Researcher: The target is a Tobe domain protein from Bacteroidota, possibly just one domain of it, and the binder is a nanobody, numbered sequentially along its chain.

Target sequence: MNILTGKITAIEVSGSLSLVTAVAEDVVLKSIVIETPETASYLQEGRPVKLLFKETEVIIGVGNLSNISLQNRIAGTVSSIEKGSLISRLVINTRLGEIVSVITTRAVEQLNIDINAEVKAMIKTNEMMLSE

Starting nanobody: QVQLQESGGGLVQAGGSLRLSCAASGNTVRDNNMGWYRQAPGKERELVAGISVLGRTKYADSVKGRFTISRDNAKNTVYLQMNSLKPEDTAVYYCAVIESIGSTSLLAVDYWGQGTQVTVSS

Co-folded model of the target and the binder:
């Protein structure tokens, strides 16, 4: 489980959904939650928040990524690769700290990812969780 | 798709002023950190000014006191006011959506604008 610390800067509500914008080390991150300020008191601008996402939900991008719907993008450098036969565990050094991604070994090979590769760690807004 | 369109470039005499504008699609300016970059002939693209969603600003040392970045969320537009222009400010200026105003890496740029030429004659 990856855990980041940020501060809520905006909340857009539609029905039972909230699109929450948070800032961690001046990096803008977004989460869609099935909570509202009326149902969850921590959903307030200015509140500290933890942003949580599974290692298996971190998508690794290389090169031009302008035509991808993913909104959470964190630039970093690969610091380690634990390469298994089917799955590989990557550690990405970012300005937000270490982020772990678990992807297929075939994807590592197809993207030519090695130690020190410059990558973006990307997370869908609905796979970004919030906690107090 | 994010779209960024710069305007306001042109030819200006040294000591003059220009105001660059960057019109963005949707709510891009409200929701993101924004930056202005420039690329002079034969040089690498460099950050000129950045503005965070929280209103914090950062400037390259070479432009501090002369350039001001600002934004208008209602018009979804970012501005660069350039005063006391010098010939070394001659470059193509790019608007960008950036991951952080604290990063110098071009990898931390999410989207680039088309660019607008600024030429400062002596």
């Amino acid at each position: 489980m990856n855990i980041l610390t940020g501060k809520i800067t905006a909340i857009e509500v539609s029905g039972s959904l909230s699109l929450v914008t948070a800032v961690a080390e001046d990096v803008v991150l977004k989460s869609i939650v099935i909570e509202t300020p009326e149902t969850a008191s921590y959903l307030q601008e200015g509140r500290p928040v933890k942003l949580l996402f599974k290692e298996t939900e971190v998508i690794i991008g290389v090169g031009n990524l302008s035509n991808i719907s993913l909104q959470n993008r964190i630039a970093g450098t690969v610091s380690s690769i634990e390469k298994g036969s089917l799955i590989s565990r990557l550690v990405i050094n970012t300005r937000l700290g270490e982020i772990v991604s678990v992807i297929t070994t075939r994807a590592v090979e197809q993207l030519n990812i090695d130690i020190n590769a410059e990558v973006k760690a990307m997370i869908k807004t609905n796979e970004m969780m919030l906690s107090e | 798709q994010v779209q960024l369109q710069e305007s306001g470039g042109g030819l200006v005499q040294a000591g003059g002023s220009l105001r660059l504008s960057c019109a963005a699609s949707g709510n891009t300016v409200r929701d993101n950190n924004m930056g202005w970059y420039r690329q002079a002939p034969g040089k690498e693209r460099e950050l000129v000014a950045g503005i965070s969603v929280l209103g914090r600003t950062k400037y390259a040392d070479s432009v501090k006191g002369r350039f001001t970045i600002s934004r208008d969320n209602a018009k979804n537009t970012v501005y660069l006011q350039m005063n006391s222009l010098k010939p070394e400010d001659t470059a193509v200026y790019y608007c960008a959506v950036i991951e952080s105003i604290g990063s110098t890496s071009l990898l931390a740029v999410d989207y680039w604008g088309q660019g607008t030429q600024v030429t400062v004659s002596s």

What is the site like?

Modeller: It combines strands and loops. The target's strands contribute Val23, Val27, Val28, Arg73 to Ala75 and Glu118 to Lys120, while its loops supply residues such as Asp26, Ser66 and Arg95. The starting nanobody meets it mostly through CDR3. All structures and outcomes here are model predictions, so experiments might show something different.

Researcher: I'll call the best design at each point the parent. Would Tyr111→Asp, in CDR3, be expected to raise or lower binding?

Modeller: Neither; it would likely leave binding about the same. The binder's Tyr111 rests against the target's Ser66 and hydrogen-bonds to its Arg73, whereas aspartate only grazes Ser66. Those tyrosine contacts seem dispensable in this setting, but the edit offers no gain, so the parent stays.

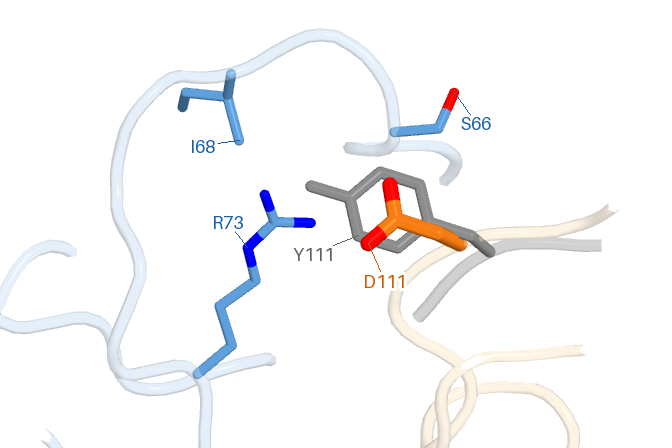
Tyr111→Asp near the target's Ser66, Ile68 and Arg73, with the old side chain gray, the new one orange and target residues blue. Here and below, any dashes link polar atoms that lie close in one sampled model; a bond that most other predictions lack is treated as absent in the text.

Researcher: Tell me if Asp110→Tyr, next door, compromises binding.

Modeller: It doesn't; it is predicted to strengthen it. The binder's Asp110 forms a salt bridge with the target's Lys120. Tyrosine instead lies against the target's Arg73 and hydrogen-bonds to that residue's backbone. Elsewhere, the binder's Gly102 gains a backbone hydrogen bond to the target's Arg95, while its Arg30 and Leu107 lose their bonds to the target's Glu12 and Lys120. A ring that both packs and bonds may be worth more than a charge pair competing with water. This mutant becomes the parent.

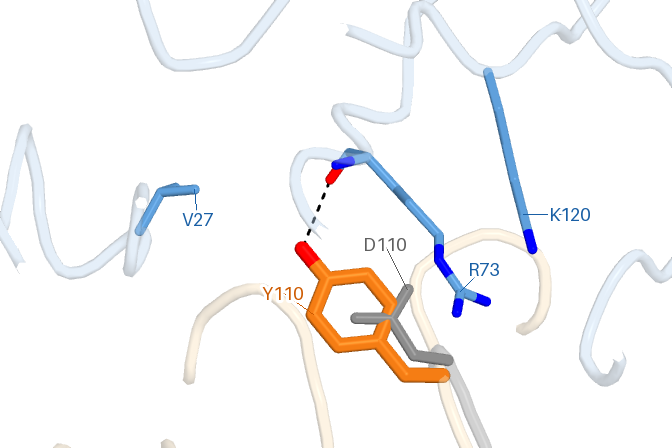
Asp110→Tyr with the target's Val27, Arg73 and Lys120.

Researcher: Does Leu54→Phe, in CDR2, undermine what the parent does well?

Modeller: Yes, predicted binding falls sharply. The binder's Leu54 only brushes the target's Val23 and Asp26, and with phenylalanine there is no reliable model of the complex. The rigid ring may be hard to accommodate, though there are no new contacts to test that idea against.

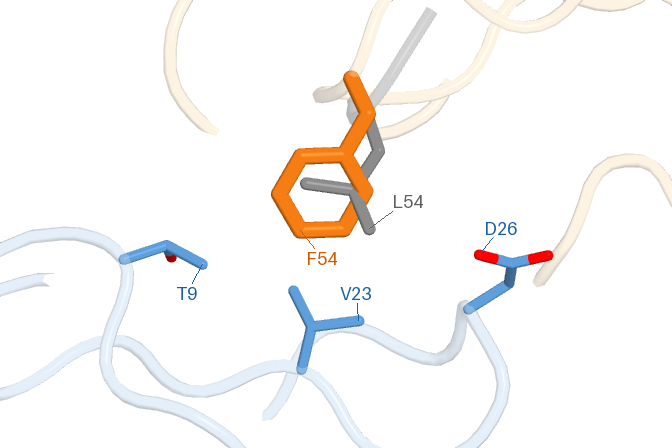
Leu54→Phe with the target's Thr9, Val23 and Asp26.

Researcher: Is the Val109→Ala mutant, in CDR3, a stronger binder than the parent?

Modeller: No, it is predicted to be far weaker. The binder's Val109 has only slight contact with the target's Lys120, yet the alanine mutant finds no convincing placement. So little contact cannot explain the loss; perhaps the branched side chain supports the loop's own shape.

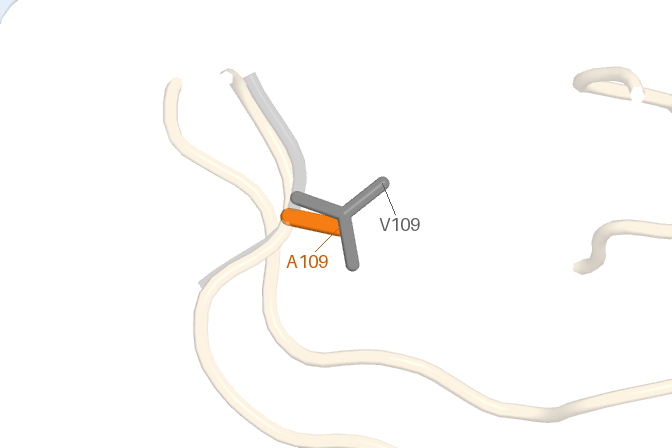
Val109→Ala, with no target residue close enough to be drawn.

Researcher: Would Val53→Ile, in CDR2, be expected to raise or lower binding?

Modeller: Neither, most likely. Both side chains nestle against the target's Val28. Isoleucine keeps the branched, hydrophobic character that suits such a neighbour, and its extra carbon apparently adds little. The parent keeps valine.

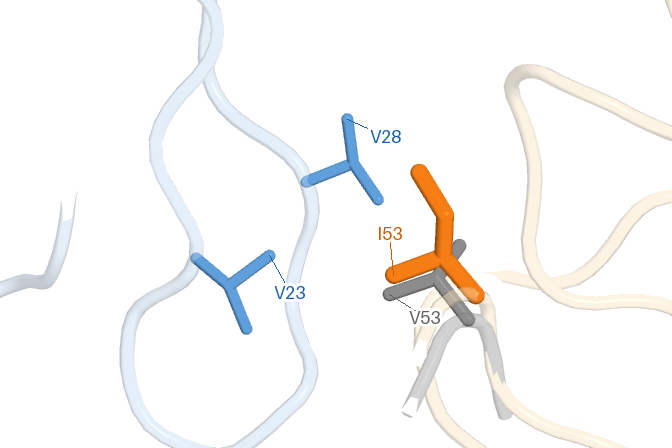
Val53→Ile with the target's Val23 and Val28.

Researcher: Tell me if Ser52→Asn, in the same loop, compromises binding.

Modeller: It doesn't; the prediction is stronger binding. The binder's Ser52 hardly reaches the target's Asp26, while the longer asparagine sits against it and forms a hydrogen bond, as an amide readily does with an acidic residue. The binder's Ser100 and the backbone of its Ile101 also gain hydrogen bonds to Asp26, although its Gly102 lets go of the target's Arg95. The benefit plausibly comes from this network around the aspartate. Asn52 joins Tyr110 in the parent.

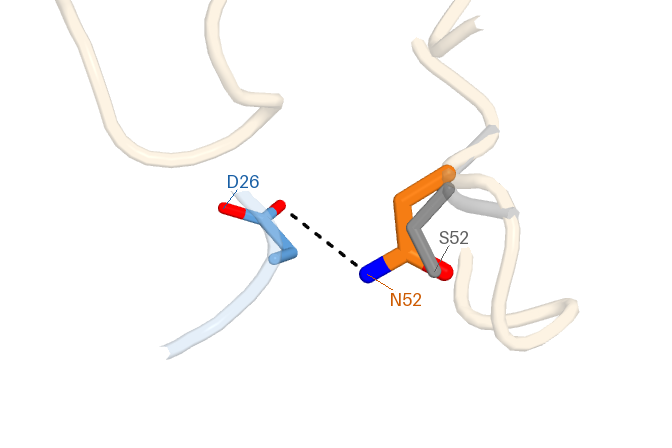
Ser52→Asn with the target's Asp26.

Researcher: Does Gly102→Ala, in CDR3, undermine what the parent has?

Modeller: No, it is predicted to build on it. Glycine and alanine alike only skim the target's Asp26 and Arg95, so direct contact doesn't account for the gain. Further along the loop, the binder's Leu107 now meets the target's Gly63. Alanine restricts the backbone more than glycine and may steady CDR3 in a useful shape. Ala102 is carried forward too.

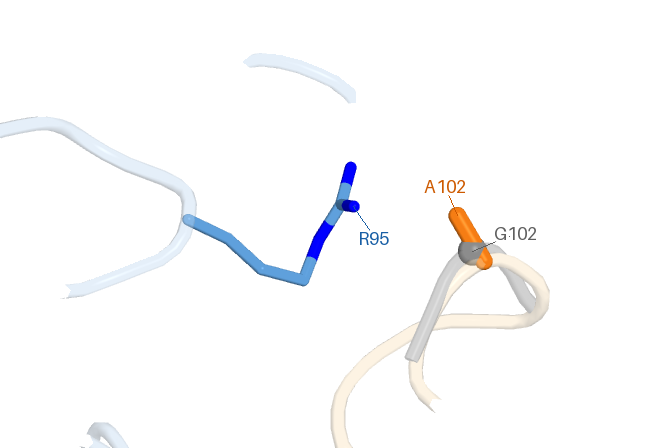
Gly102→Ala with the target's Arg95.

Researcher: Is the Ala108→Leu mutant, also in CDR3, a stronger binder?

Modeller: No, much weaker in the prediction. Leucine makes no more of the target's Ala75 than alanine does, which is very little. The binder's Ala102 settles against the target's Arg95, but its Leu107 and Tyr111 come away from the target's Gly63 and Ser66. The extra bulk seems to shift the loop without finding a pocket, so the parent keeps alanine.

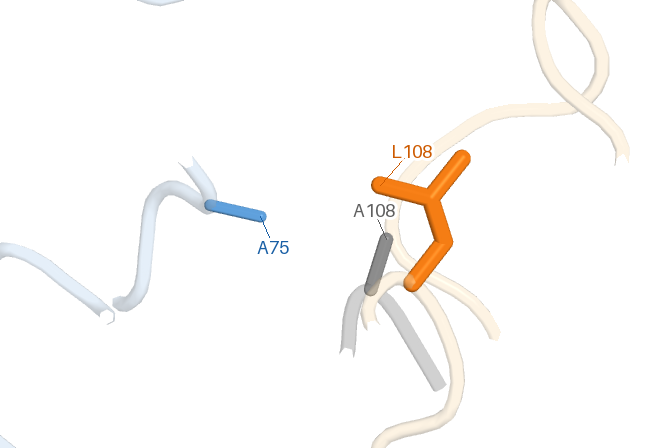
Ala108→Leu with the target's Ala75.

Researcher: Would Tyr110→Phe be expected to raise or lower binding?

Modeller: Lower it, most likely. The ring still lies against the target's Arg73, but without the hydroxyl the hydrogen bond to that residue's backbone disappears. No other contact changes, which suggests that the hydroxyl itself is part of tyrosine's value. Tyr110 stays.

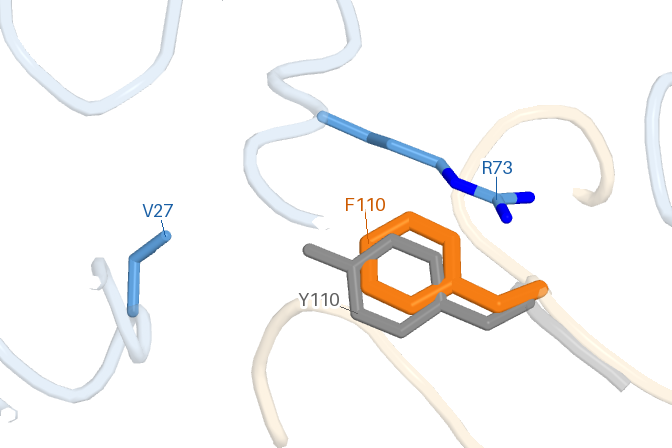
Tyr110→Phe with the target's Val27 and Arg73.

Researcher: Tell me if Ile101→Val, in CDR3, compromises binding.

Modeller: Yes, predicted binding is badly compromised. Either residue hydrogen-bonds to the target's Asp26 through its own backbone. The losses lie elsewhere: the binder's Glu99 no longer leans on the target's Ile74, nor its Leu107 on the target's Gly63. Isoleucine may brace the loop so closely that even one missing carbon matters. The edit is dropped.

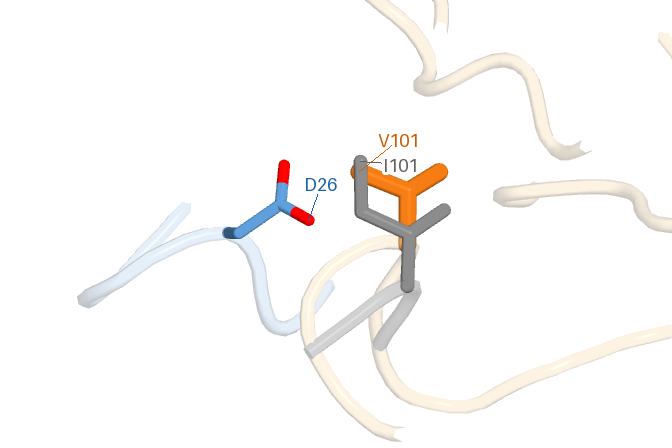
Ile101→Val with the target's Asp26.

Researcher: Does Ser100→Ile, just before it, undermine the parent?

Modeller: Yes, severely, according to the prediction. The binder's Ser100 hydrogen-bonds to the target's Asp26 and Arg95 and fits close against the arginine. With isoleucine, no trustworthy bound arrangement emerges. A larger side chain with no hydroxyl is probably a poor match for a spot between charged residues.

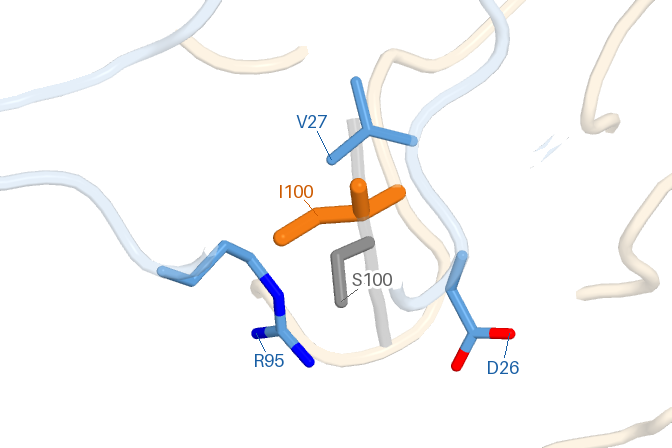
Ser100→Ile with the target's Asp26, Val27 and Arg95.

Researcher: Is the Asn33→Ser mutant, in CDR1, a stronger binder than the parent?

Modeller: No, it is expected to be far weaker. The binder's Asn33 hydrogen-bonds to the backbone of the target's Asp26, and serine is left with only a glancing contact. It is still polar but seems too short to make the bond, so asparagine stays.

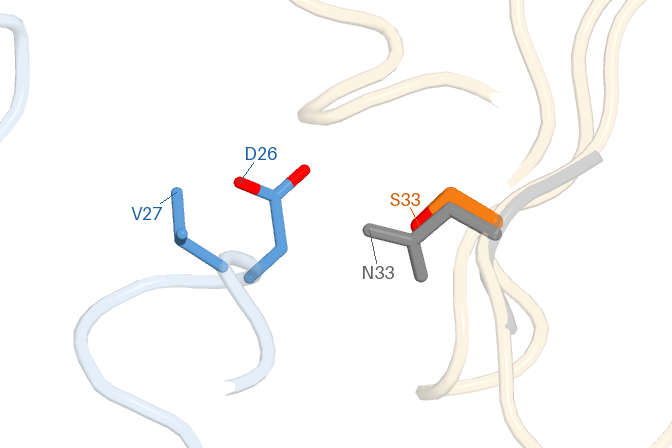
Asn33→Ser with the target's Asp26 and Val27.

Researcher: Would Asp31→Val, also in CDR1, be expected to raise or lower binding?

Modeller: Lower it, most likely by a lot. The binder's Asp31 just grazes the target's Val28, whereas valine presses against the target's Thr21 and Lys30. Its CDR1 neighbours gain contacts too: Asn27 and Asn32 hydrogen-bond to the target's Glu12 and Lys30, and Arg30 forms a salt bridge with the target's Glu45. But in CDR3, Ser100 loses its hydrogen bond to the target's Arg95, and Leu107 and Tyr111 leave the target's Gly63 and Ser66. The nanobody appears to tilt toward CDR1 at CDR3's expense. The parent is unchanged.

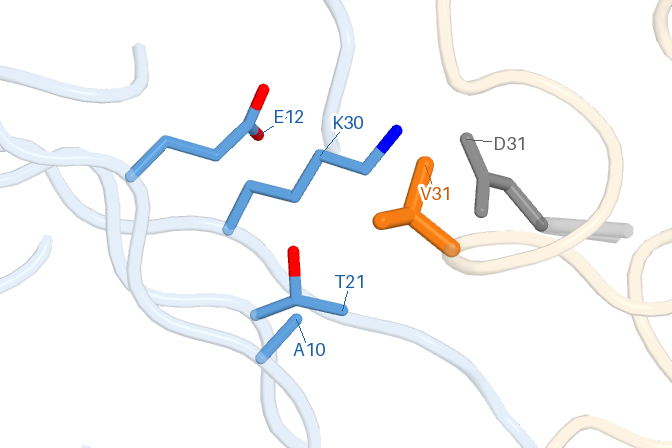
Asp31→Val with the target's Ala10, Glu12, Thr21 and Lys30.

Researcher: Tell me if Tyr110→Asp, restoring the starting residue, compromises binding.

Modeller: Yes, modelled binding is weaker. Aspartate recovers the salt bridge with the target's Lys120, and the backbone of the binder's Leu107 bonds to that lysine again. In exchange, position 110 gives up its hold on the target's Arg73, the binder's Tyr111 loses its hydrogen bond there, and Leu107 leaves the target's Gly63. Engaging Arg73 again looks like the better trade, so tyrosine remains.

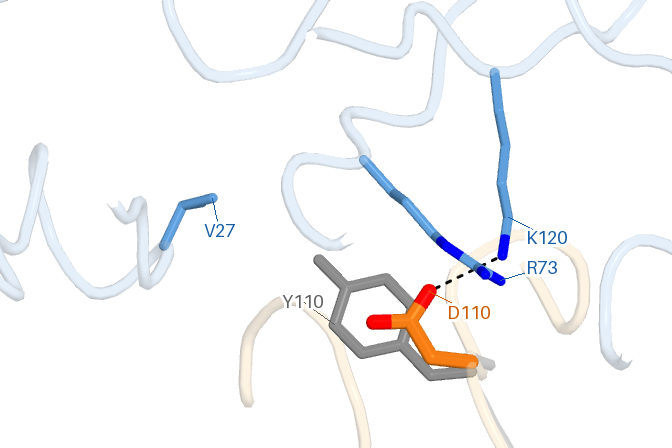
Tyr110→Asp with the target's Val27, Arg73 and Lys120.

Researcher: Does Val53→Ala undermine what the parent does well?

Modeller: Yes, the predicted loss is large. In this parent, the binder's Val53 fits against the target's Val23 and Val28, while alanine scarcely reaches Val28. The binder's Ser100 moves closer to the target's Asp26, and its Leu107 parts from the target's Gly63. Since isoleucine is tolerated in an earlier parent, this patch probably needs at least valine's hydrophobic bulk.

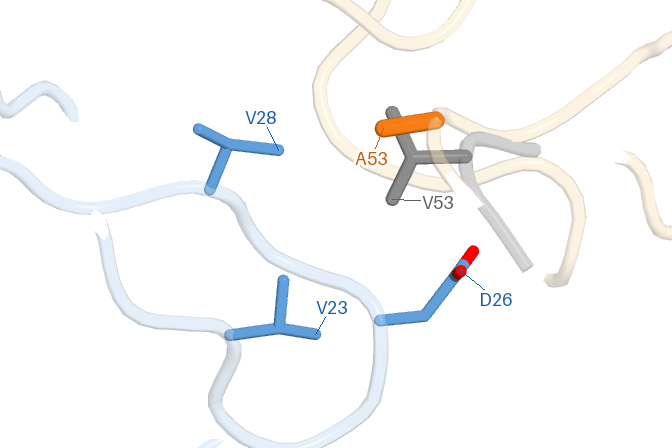
Val53→Ala with the target's Val23, Asp26 and Val28.

Researcher: Is the Ile101→Ala mutant a stronger binder than the parent?

Modeller: No, it is computed to be much weaker. The backbone bond to the target's Asp26 survives, the binder's Ser100 draws against that aspartate, and its Leu107 gains a backbone bond to the target's Lys120. Yet the binder's Glu99, Leu107 and Tyr111 lose their packing with the target's Ile74, Gly63 and Ser66, respectively. As with valine, a smaller side chain seems to let the loop slip. Isoleucine stays.

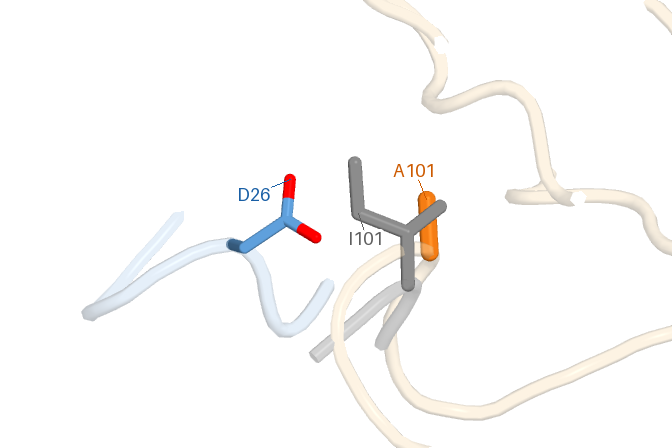
Ile101→Ala with the target's Asp26.

Researcher: Would Ile101→Arg be expected to raise or lower binding?

Modeller: Lower it sharply, most likely. Arginine keeps the backbone bond to the target's Asp26 and adds packing and a salt bridge there. The binder's Ser100 also closes in on Asp26, and its Leu107 backbone bonds to the target's Lys120. However, the binder's Asn52 loses its snug fit with Asp26, and its Ser100 loses the hydrogen bond to the target's Arg95. The binder's Glu99 also separates from the target's Ile74, as it does with valine and alanine. Isoleucine's particular shape seems to matter more than a complementary charge.

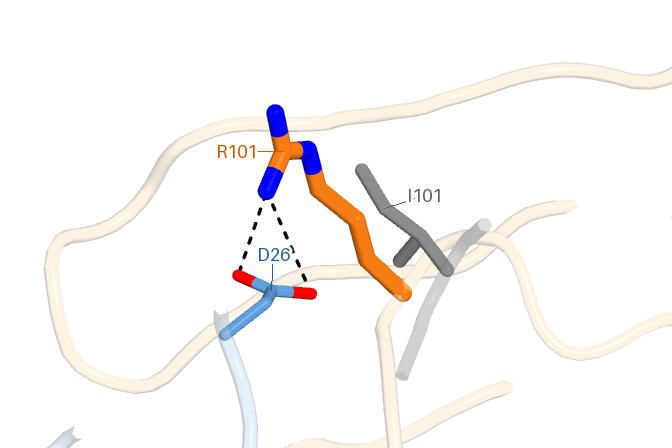
Ile101→Arg with the target's Asp26.

Researcher: Which design comes out best overall?

Modeller: The one carrying Ser52→Asn + Gly102→Ala + Asp110→Tyr. It is predicted to bind far better than the starting nanobody, with a confidently modelled interface.

Final sequence: QVQLQESGGGLVQAGGSLRLSCAASGNTVRDNNMGWYRQAPGKERELVAGINVLGRTKYADSVKGRFTISRDNAKNTVYLQMNSLKPEDTAVYYCAVIESIASTSLLAVYYWGQGTQVTVSS

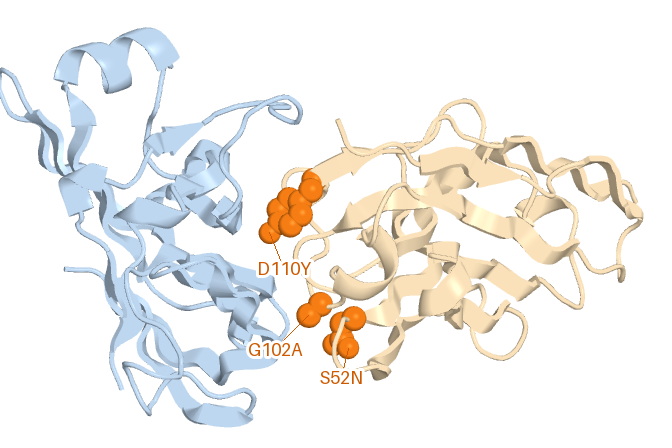
The whole final complex, with the target pale blue, the binder pale orange and the side chains that differ from the start as orange spheres.

Researcher: So what does this target want from a binder?

Modeller: The predictions favor neutral polar partners around the target's Asp26: asparagines at binder positions 33 and 52, and a small serine at 100 that also reaches the target's Arg95. They favor valine or isoleucine at binder position 53 for the hydrophobic patch around the target's Val28, and tyrosine at 110, offering both ring and hydroxyl to the target's Arg73. Position 111 appears more forgiving, at least in the starting design.

The binder's Glu99 and Leu107 meet the target's strands around Ile74 and Lys120, and the loop carrying them fares best with Ile101, Ala102, Ala108 and Val109, probably for reasons of shape. The predictions argue against more bulk at binder positions 54, 100 and 108, against trimming 33, 53, 101 or 109, and against new salt bridges or CDR1 contacts that cost CDR3 its fit.